# Reading a nanobody interface with triosephosphate isomerase

The target is the glycolytic enzyme triosephosphate isomerase from Chlamydia felis: MERKSYVFGNWKMHKTAEEAKDFLSVFCPFVKEISPASIVGIAPSFTTLSACCESIKKMDSSIWLGAQNVHQDSSGAFTGEVSLPMLQEFHVNFVLLGHSECRHIFHEEDSTIALKVGAAARSGVVPVLCIGETLETRESGTTKDVLSNQLILGLAQLPETASVIIAYEPVWAIGTGKVASTADVQEVHAFCREVLSRIFSKEKSETISILYGGSVKADNAEGFARCPDVDGLLVGGASLDPQVFANVVGNFNL

The starting binder is a nanobody (VHH) of 122 residues: EVQLVESGGGLVQPGRSLTLSCAASGFTVSRRFSGWYRQAPGKQRELVAAILGDLPAYADSVKGRFTISRDNAKNSIYLQMNSLRPEDTALYYCALELRSSGSNPLVAYFYWGQGTQVTVSS

Folding the sequences together gives this model.
């Protein structure tokens, strides 16, 4: 058996609970008809998790539910934060950690991200460690150094046998109008796998799925599926419409 | 039993350098992670530098100023700290991760030293 394949939608700060129910009423049947080899999931906002959990259960769907962040402590005086026990109540399967917006807008540091990764792994919620370089980093030629550093620090306390998913997000490709070629994406994904082989082992690195989280759309998803080291997608804006996202899922799983 | 003893801390002026060392002893299983953490008063302990496998990594606040190294023959871990700033004032801890044997999944067991104080002030 090869690496598992994933197509996750990150809704970011979109959708009310009612909009989420409407989305899933259309999306779940589309995914069932496609019957993709990939594990398909969504990561709604915290206020929308309950509605998504109920809709997925009601529709007897295999879609995974994810969270967009989590606090490393299980409880405490952390006003505004959400803990793993709170997420587990909604049967959350995965959690996005170190997303570029969390790093660059909300200034989350690698040391905090590492704690969250460890906490998620210990609780049985799959950590999705997001890494990526800024445009400034890319232009200075230090992409590999930055990605290596993010991987090492983010995984520092993760046992070799623990499950983890990596998501590569070239920040310069999001919001700048620049488009990463499949060749460039493959090169970076292969480098990340090489770093993982040094962090863990060659055998373990071959089992870790590395998702691409750039500007993914239905018309470029098939190309990324052909990349040997692209094991899935982390989809932003194209995940907000059920037909559009279903086309992305279908085109990645041809 | 695994034991870690840090040394090399002290009081220094801003802009100066220190080298921290950590002597490790005890039964050796497999050592995957070697790292330096620091904790300033009232703050949480933070990772400063690490070697994971054979790859070094550094927190943004120290990158370019600090260098971690490991001497396996001497069973020692070092932190070269250059261009020290008052913000680097902290208790510095050496840490190791050992893999549990015979367990699936493996659990990381982190072993900590007692710490060595670094104080940077004029």
């Amino acid at each position: 058996m090869e690496r598992k394949s994933y197509v996750f939608g990150n809704w970011k700060m979109h959708k009310t609970a009612e909009e989420a129910k409407d989305f899933l009423s259309v999306f779940c049947p589309f995914v069932k008809e496609i019957s993709p080899a990939s594990i398909v999931g969504i990561a709604p906002s915290f206020t929308t998790l309950s509605a998504c959990c109920e809709s997925i259960k009601k529709m007897d769907s295999s879609i995974w539910l994810g969270a967009q962040n989590v606090h490393q402590d299980s409880s405490g005086a952390f006003t505004g934060e959400v803990s793993l026990p709170m997420l587990q109540e909604f049967h959350v399967n995965f959690v996005l950690l170190g997303h570029s917006e969390c790093r660059h807008i909300f200034h989350e540091e690698d040391s905090t991200i590492a704690l969250k990764v460890g906490a998620a792994a210990r609780s049985g919620v799959v950590p999705v460690l997001c890494i990526g370089e800024t445009l400034e980093t890319r232009e200075s030629g230090t992409t590999k150094d930055v990605l290596s550093n993010q991987l090492i620090l983010g995984l520092a306390q993760l046992p070799e046998t623990a499950s983890v998913i990596i998501a590569y997000e070239p920040v310069w490709a999001i919001g700048t109008g620049k488009v990463a070629s499949t060749a460039d994406v493959q090169e970076v994904h292969a480098f990340c796998r090489e770093v993982l082989s040094r962090i863990f082992s060659k055998e373990k690195s071959e089992t870790i799925s590395i998702l691409y989280g750039g500007s993914v759309k239905a018309d470029n998803a098939e190309g990324f599926a052909r990349c040997p080291d692209v094991d899935g997608l982390l989809v932003g804006g194209a995940s907000l419409d059920p037909q559009v996202f279903a086309n992305v899922v279908g085109n990645f799983n041809l | 039993e695994v034991q870690l003893v840090e040394s090399g801390g002290g009081l220094v002026q801003p802009g100066r350098s220190l080298t921290l060392s950590c002597a490790a002893s005890g039964f050796t299983v497999s050592r995957r992670f070697s790292g330096w953490y620091r904790q300033a008063p009232g703050k949480q302990r933070e990772l400063v530098a690490a070697i994971l496998g054979d790859l070094p990594a550094y927190a943004d606040s120290v990158k370019g100023r600090f260098t971690i190294s490991r001497d396996n023959a001497k069973n020692s871990i070092y932190l070269q700290m250059n261009s020290l700033r008052p913000e680097d004032t902290a208790l510095y801890y050496c840490a190791l991760e050992l893999r549990s044997s015979g367990s699936n999944p493996l659990v990381a067991y982190f072993y900590w030293g007692q710490g060595t104080q670094v104080t940077v002030s004029s």

Residues are numbered sequentially along each chain, without an antibody numbering scheme. All structures and changes in binding described here are computed, and none is measured.

The site combines helical target residues (N149, I152, L153, V195, R198, I199) with a loop that includes A156, Q157 and E160. The starting binder rests its CDR2 residues L52, L55 and A57 against the helices, while its F33, Y37 and R99 reach the loop. Each design is compared with the parent sequence, meaning the best so far.

## 1. A57→F and P105→L

With A57→F in CDR2 and P105→L in CDR3, predicted affinity decreases sharply. In the parent sequence, A57 fits against target N149, I152 and L153, whereas P105 only grazes target T161. The variant cannot be placed reliably, so its contacts are unknown. A phenyl ring may be too large for the space a methyl group occupied, but the two substitutions are not separated. Neither is kept.

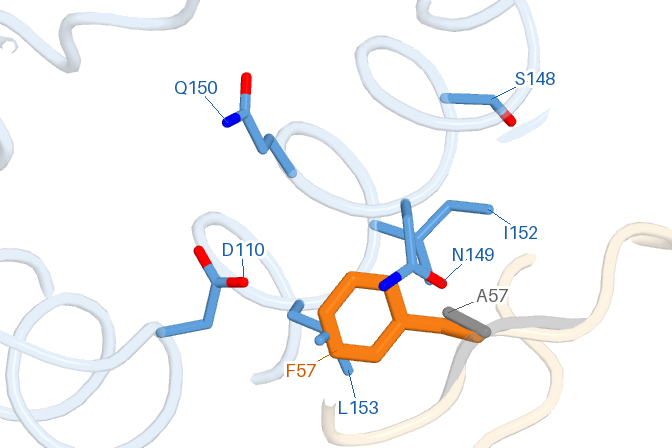
A57→F laid onto the parent pose near target N149, I152 and L153, with the old side chain gray, the new one orange and target residues blue. The close-ups each come from a single predicted structure, whose polar contacts are dashed; only those that persist from model to model count as bonds in the text.

## 2. R99→K

The CDR3 substitution R99→K is predicted to be beneficial. Arginine forms a salt bridge with target E160, while lysine, though still positive, finds no lasting partner. Elsewhere, binder L52 gains packing against target L155, binder V107 meets target R122, and the backbone of binder P105 hydrogen-bonds to target T161. Releasing the salt bridge may let CDR3 settle more favorably. This becomes the parent sequence.

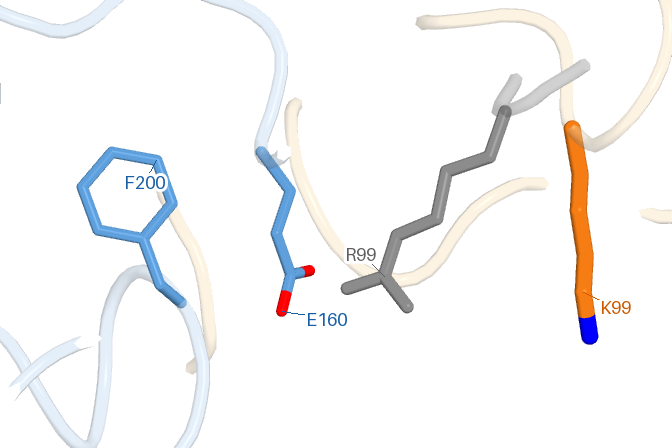
R99→K, shown with target E160 and F200.

## 3. Y58→P

Y58→P in CDR2 is predicted to be neutral. The backbone of Y58 hydrogen-bonds to target N149, whereas proline, which has no amide hydrogen, merely brushes target N149 and L153. The contacts do not explain why losing the bond costs so little here. The parent sequence keeps Y58.

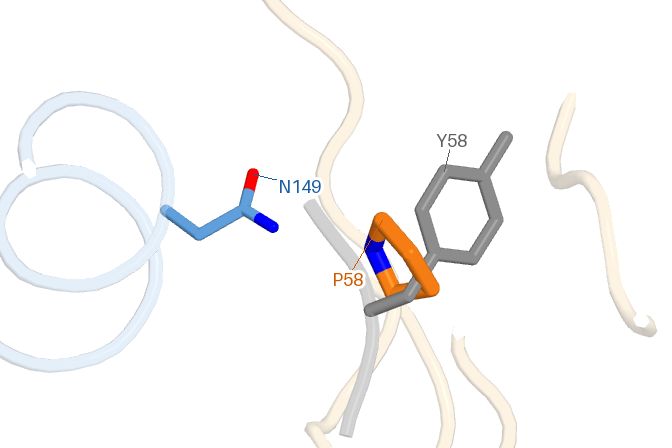
Y58→P beside target N149.

## 4. G53→N and A108→V

Combining G53→N in CDR2 with A108→V in CDR3 leaves predicted affinity about the same. Glycine hardly reaches target R198 and I199, while asparagine hydrogen-bonds to their backbone. Valine extends alanine's contact with target P159 to Q157 and L158. Binder L52, however, loses its packing on target L155, which may offset these additions. The pair is not carried forward.

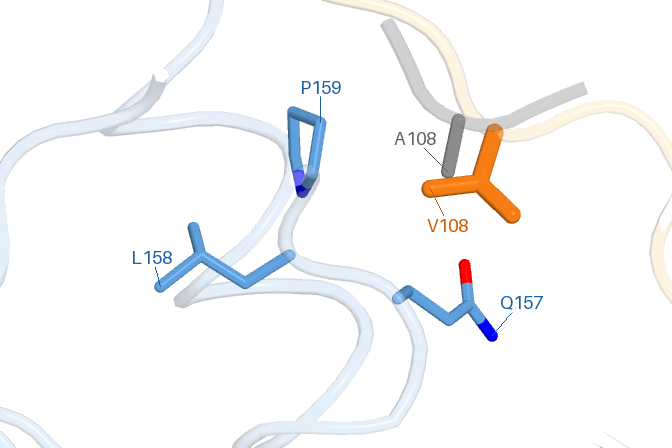
A108→V with target Q157, L158 and P159.

## 5. A108→V

On its own, A108→V is level with the parent sequence by the score. The branched side chain touches target Q157 as well as P159, so covering more of this loop brings no evident benefit. Comparison with design 4 suggests that G53→N also adds little there. A108 stays.

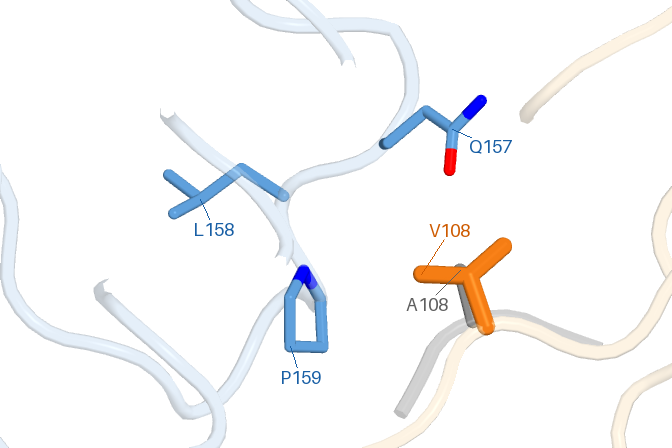
A108→V beside the target segment from Q157 to P159.

## 6. L55→Q and P105→N

L55→Q in CDR2 together with P105→N in CDR3 is predicted to be strongly deleterious. L55 lies against target I152, V195 and R198, and the P105 backbone bonds to target T161. No dependable bound structure emerges for the variant. A polar amide plausibly suits the largely hydrophobic patch less well than leucine, and removing proline may loosen CDR3. Either could be responsible, and both are discarded.

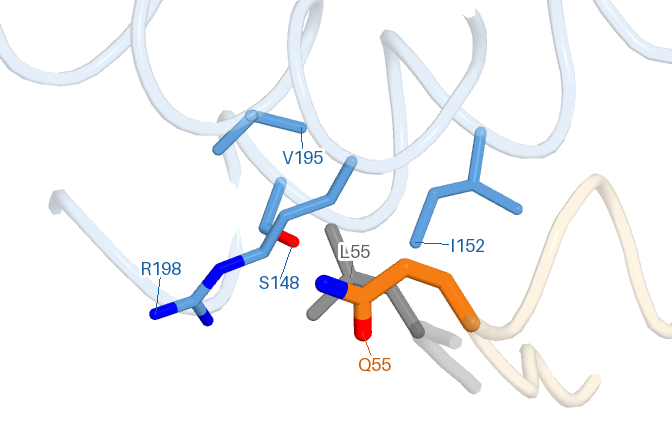
L55→Q among target S148, I152, V195 and R198.

## 7. G53→N and A57→G

When G53→N is paired with A57→G, both in CDR2, predicted affinity increases. N53 again hydrogen-bonds to the backbone of target R198 and I199. Without its methyl group, position 57 only skims target N149, I152 and L153, and binder framework residue L47 loses its packing on L153. Glycine might give CDR2 the freedom to use the asparagine better, but the gain can be assigned only to the pair. Both join K99 in the parent sequence.

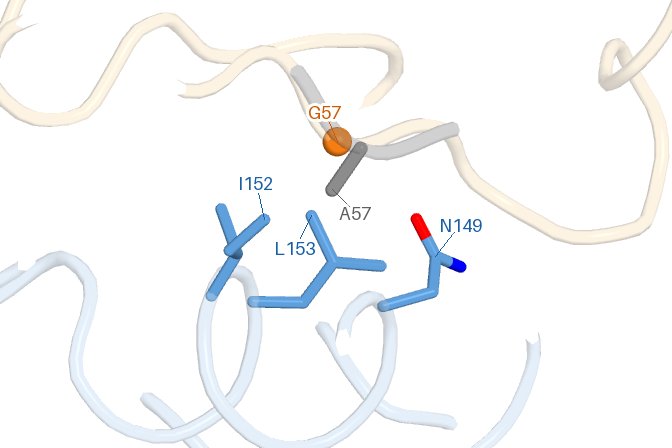
A57→G facing target N149, I152 and L153.

## 8. Y58→P and A108→V

The design carrying Y58→P and A108→V is far inferior by the score. Proline again gives up the backbone hydrogen bond to target N149, and valine spreads from target P159 onto Q157 and L158. Each was neutral alone in an earlier parent sequence, so either their combination or the new background matters. Perhaps the bond at position 58 counts for more once neighboring position 57 no longer packs firmly. Neither substitution is retained.

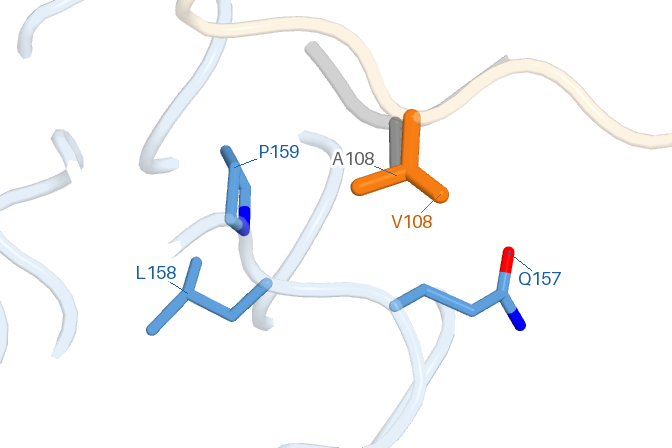
A108→V against target Q157, L158 and P159.

## 9. L52→R and L98→E

L52→R in CDR2 and L98→E in CDR3 give a design that is superior by the score. L52 contacts target I152, L155, A156 and I199, of which arginine keeps only I199. Position 98 has no persistent target contact before or after. Binder A108 gains packing on target Q157, but binder R32 loses its contacts with target L158 and F200, and binder N53 loses its bond to target I199.

This thinner set of contacts does not explain the improvement, and neither substitution can be credited alone. Both enter the parent sequence.

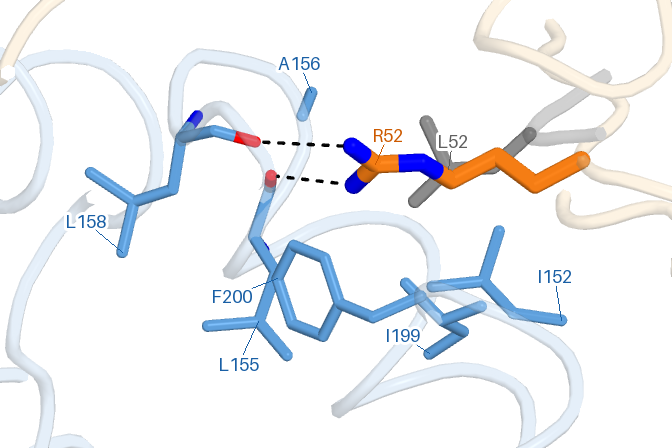
L52→R with nearby target residues including I152, L155, A156 and I199.

## 10. P105→A and Y109→N

After the CDR3 substitutions P105→A and Y109→N, predicted affinity decreases greatly. Alanine loses the backbone hydrogen bond to target T161, while position 109 has no stable target partner in either form. The backbone bond from binder L47 to target S111 also disappears, as does the packing of binder A108 on target Q157. Proline's rigidity or tyrosine's bulk may help hold the loop in shape. The parent sequence is unchanged.

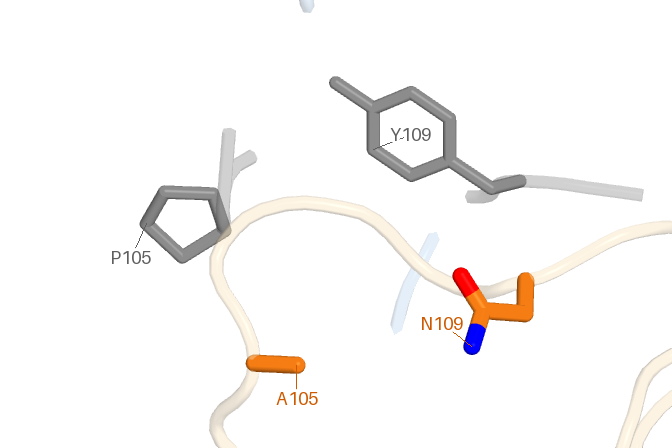
P105→A and Y109→N, with the old binder laid onto the new pose and no target residue near enough to draw.

## 11. N53→E and L106→W

N53→E in CDR2 with L106→W in CDR3 is predicted to be highly deleterious. Glutamate loses the hydrogen bond to the backbone of target R198. Unlike asparagine, its charged side chain cannot donate to a backbone carbonyl, which may matter here. Tryptophan replaces leucine's glancing contacts around target A121, P159, T161 and A162 with packing on A162 and S163, and binder L47 loses its bond to target S111. Either substitution could cause the decline, and neither is kept.

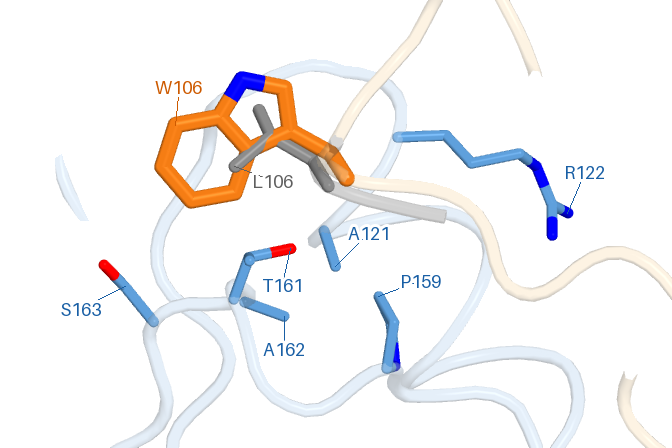
L106→W near target A121, P159, T161, A162 and S163.

## 12. G57→A

The reversion G57→A is predicted to be neutral. The methyl group restores packing against target N149, I152 and L153 without a clear gain. Glycine is therefore not essential in this background, a reason for caution in crediting it for design 7. The parent sequence retains G57.

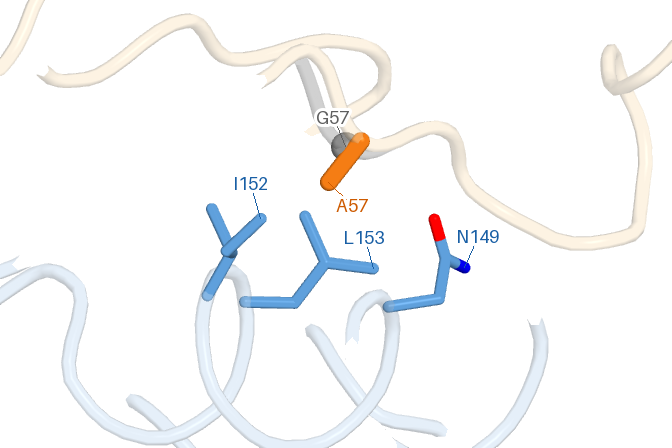
G57→A beside target N149, I152 and L153.

## 13. R52→Y and E97→F

Introducing R52→Y in CDR2 and E97→F in CDR3 makes the design markedly inferior by the score. Tyrosine keeps target I199, adds I152, and hydrogen-bonds to the backbone of L155 and A156. Phenylalanine presses on target Q157 and P159, where glutamate only grazed P159. Binder L55 gains target V195, but binder L47, V107 and A108 lose contacts with target S111, R122 and Q157, respectively. The aromatic rings may win local contacts by shifting the wider interface. Both are dropped.

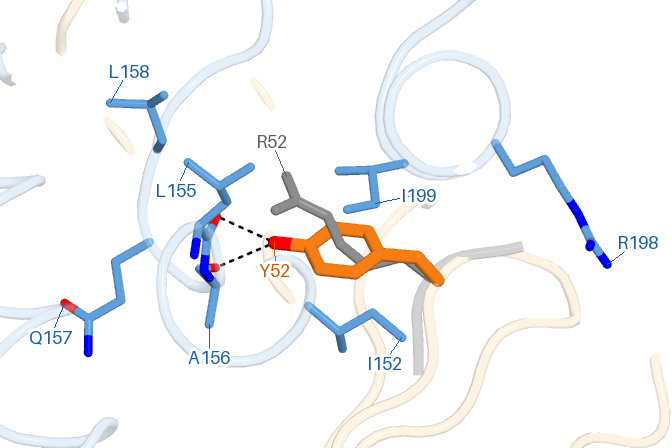
R52→Y with target residues including I152, L155, A156 and I199.

## 14. Y58→P

With Y58→P alone in the current parent sequence, predicted affinity decreases steeply. Y58 supplies the backbone hydrogen bond to target N149, and the proline variant yields no trustworthy placement. The same substitution was neutral in design 3, so its effect depends on the surrounding sequence, possibly the altered CDR2. Proline is thus also the likelier cause of the loss in design 8. Y58 remains.

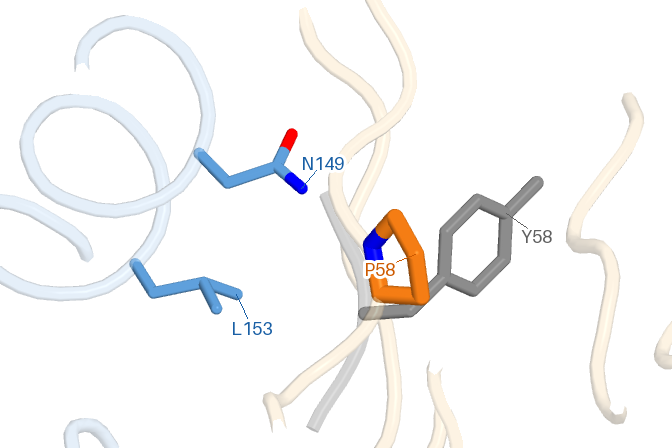
Y58→P with target N149 and L153.

## 15. A50→M and P56→M

The CDR2 pair A50→M and P56→M is predicted to be deleterious. M50 packs against target I152, L153 and A156, where alanine made only faint contact. M56, like proline, scarcely reaches target N149 and I152. Binder N53 and L55 also gain contacts with target I199. These additions do not account for the decline, which might reflect crowding or lost loop rigidity. The parent sequence stands.

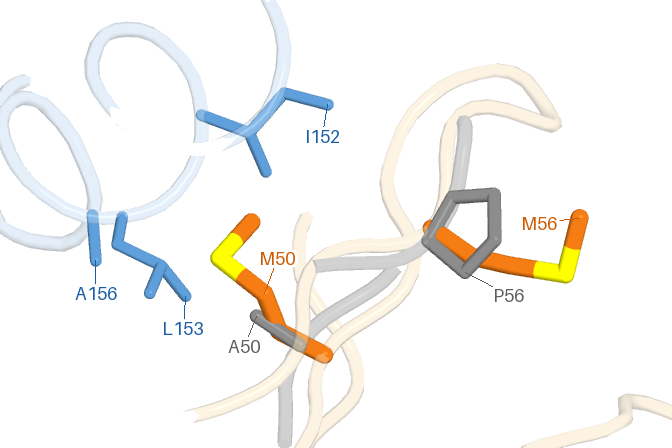
A50→M and P56→M near target I152, L153 and A156.

## 16. R52→W and A108→V

For R52→W combined with A108→V, predicted affinity decreases. Tryptophan retains target I199, adds packing on I152 and A156, and bonds to the I152 backbone. Valine adds target L158 to Q157 and P159. Since A108→V was neutral alone, replacing arginine is the likelier cause, although that test used a different parent sequence. Neither is adopted.

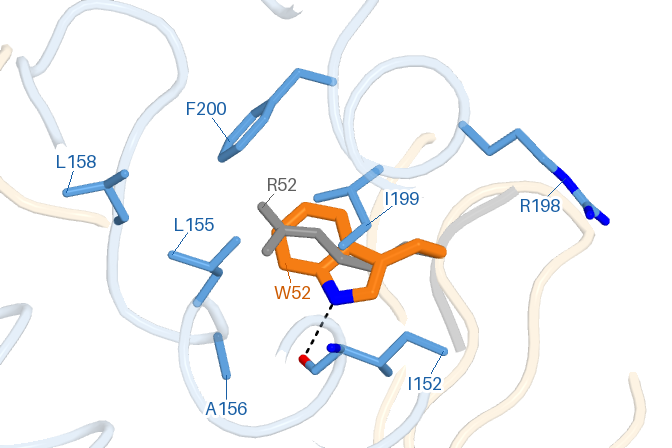
R52→W among target residues including I152, A156 and I199.

## The best design and what the target asks of a binder

Design 9 is the best overall: EVQLVESGGGLVQPGRSLTLSCAASGFTVSRRFSGWYRQAPGKQRELVAAIRNDLPGYADSVKGRFTISRDNAKNSIYLQMNSLRPEDTALYYCALEEKSSGSNPLVAYFYWGQGTQVTVSS

It carries L52→R, G53→N, A57→G, L98→E and R99→K. Its predicted affinity is far above that of the start, and its interface is modelled with moderate confidence.

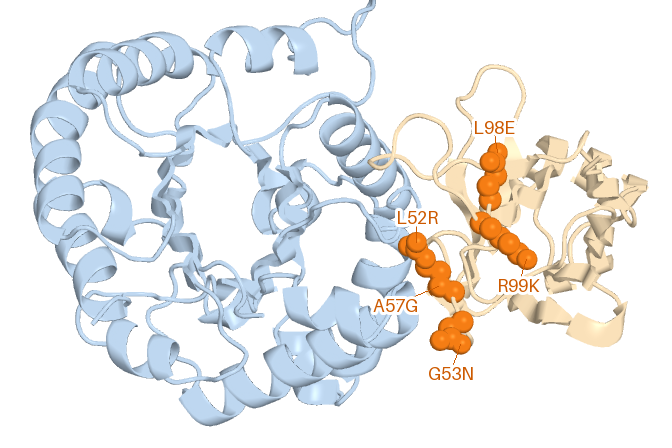
The whole final complex, with the target pale blue, the binder pale orange and side chains that differ from the start as orange spheres.

On the target's helices, the predictions favor a CDR2 with hydrophobic L55 against target I152 and R198, a hydrogen-bonding asparagine at 53 for the R198 backbone, and arginine at 52 over target I199. These preferences all rest on paired substitutions. Position 57 accepts a small residue, glycine or alanine, and Y58 provides a backbone bond to target N149.

In CDR3, the favored design has P105 bonded through its backbone to target T161, V107 against target R122, and A108 against target Q157 and P159, where alanine is large enough. Lysine is preferred to arginine at 99, despite the lost salt bridge. Binder F33 on target A156 and binder L47 at target S111 and L153 complete the main contacts. Binder E46 and D60 remain near the like charges of target E109 and D110, at an untested cost.

The predictions argue against proline at 58 in the final background. With less certainty about the individual cause, they also disfavor aromatic residues at 52 or 57, glutamate at 53, glutamine at 55, and replacement of P105. Overall, they favor preserving the fit of both loops over adding bulk to gain local contacts.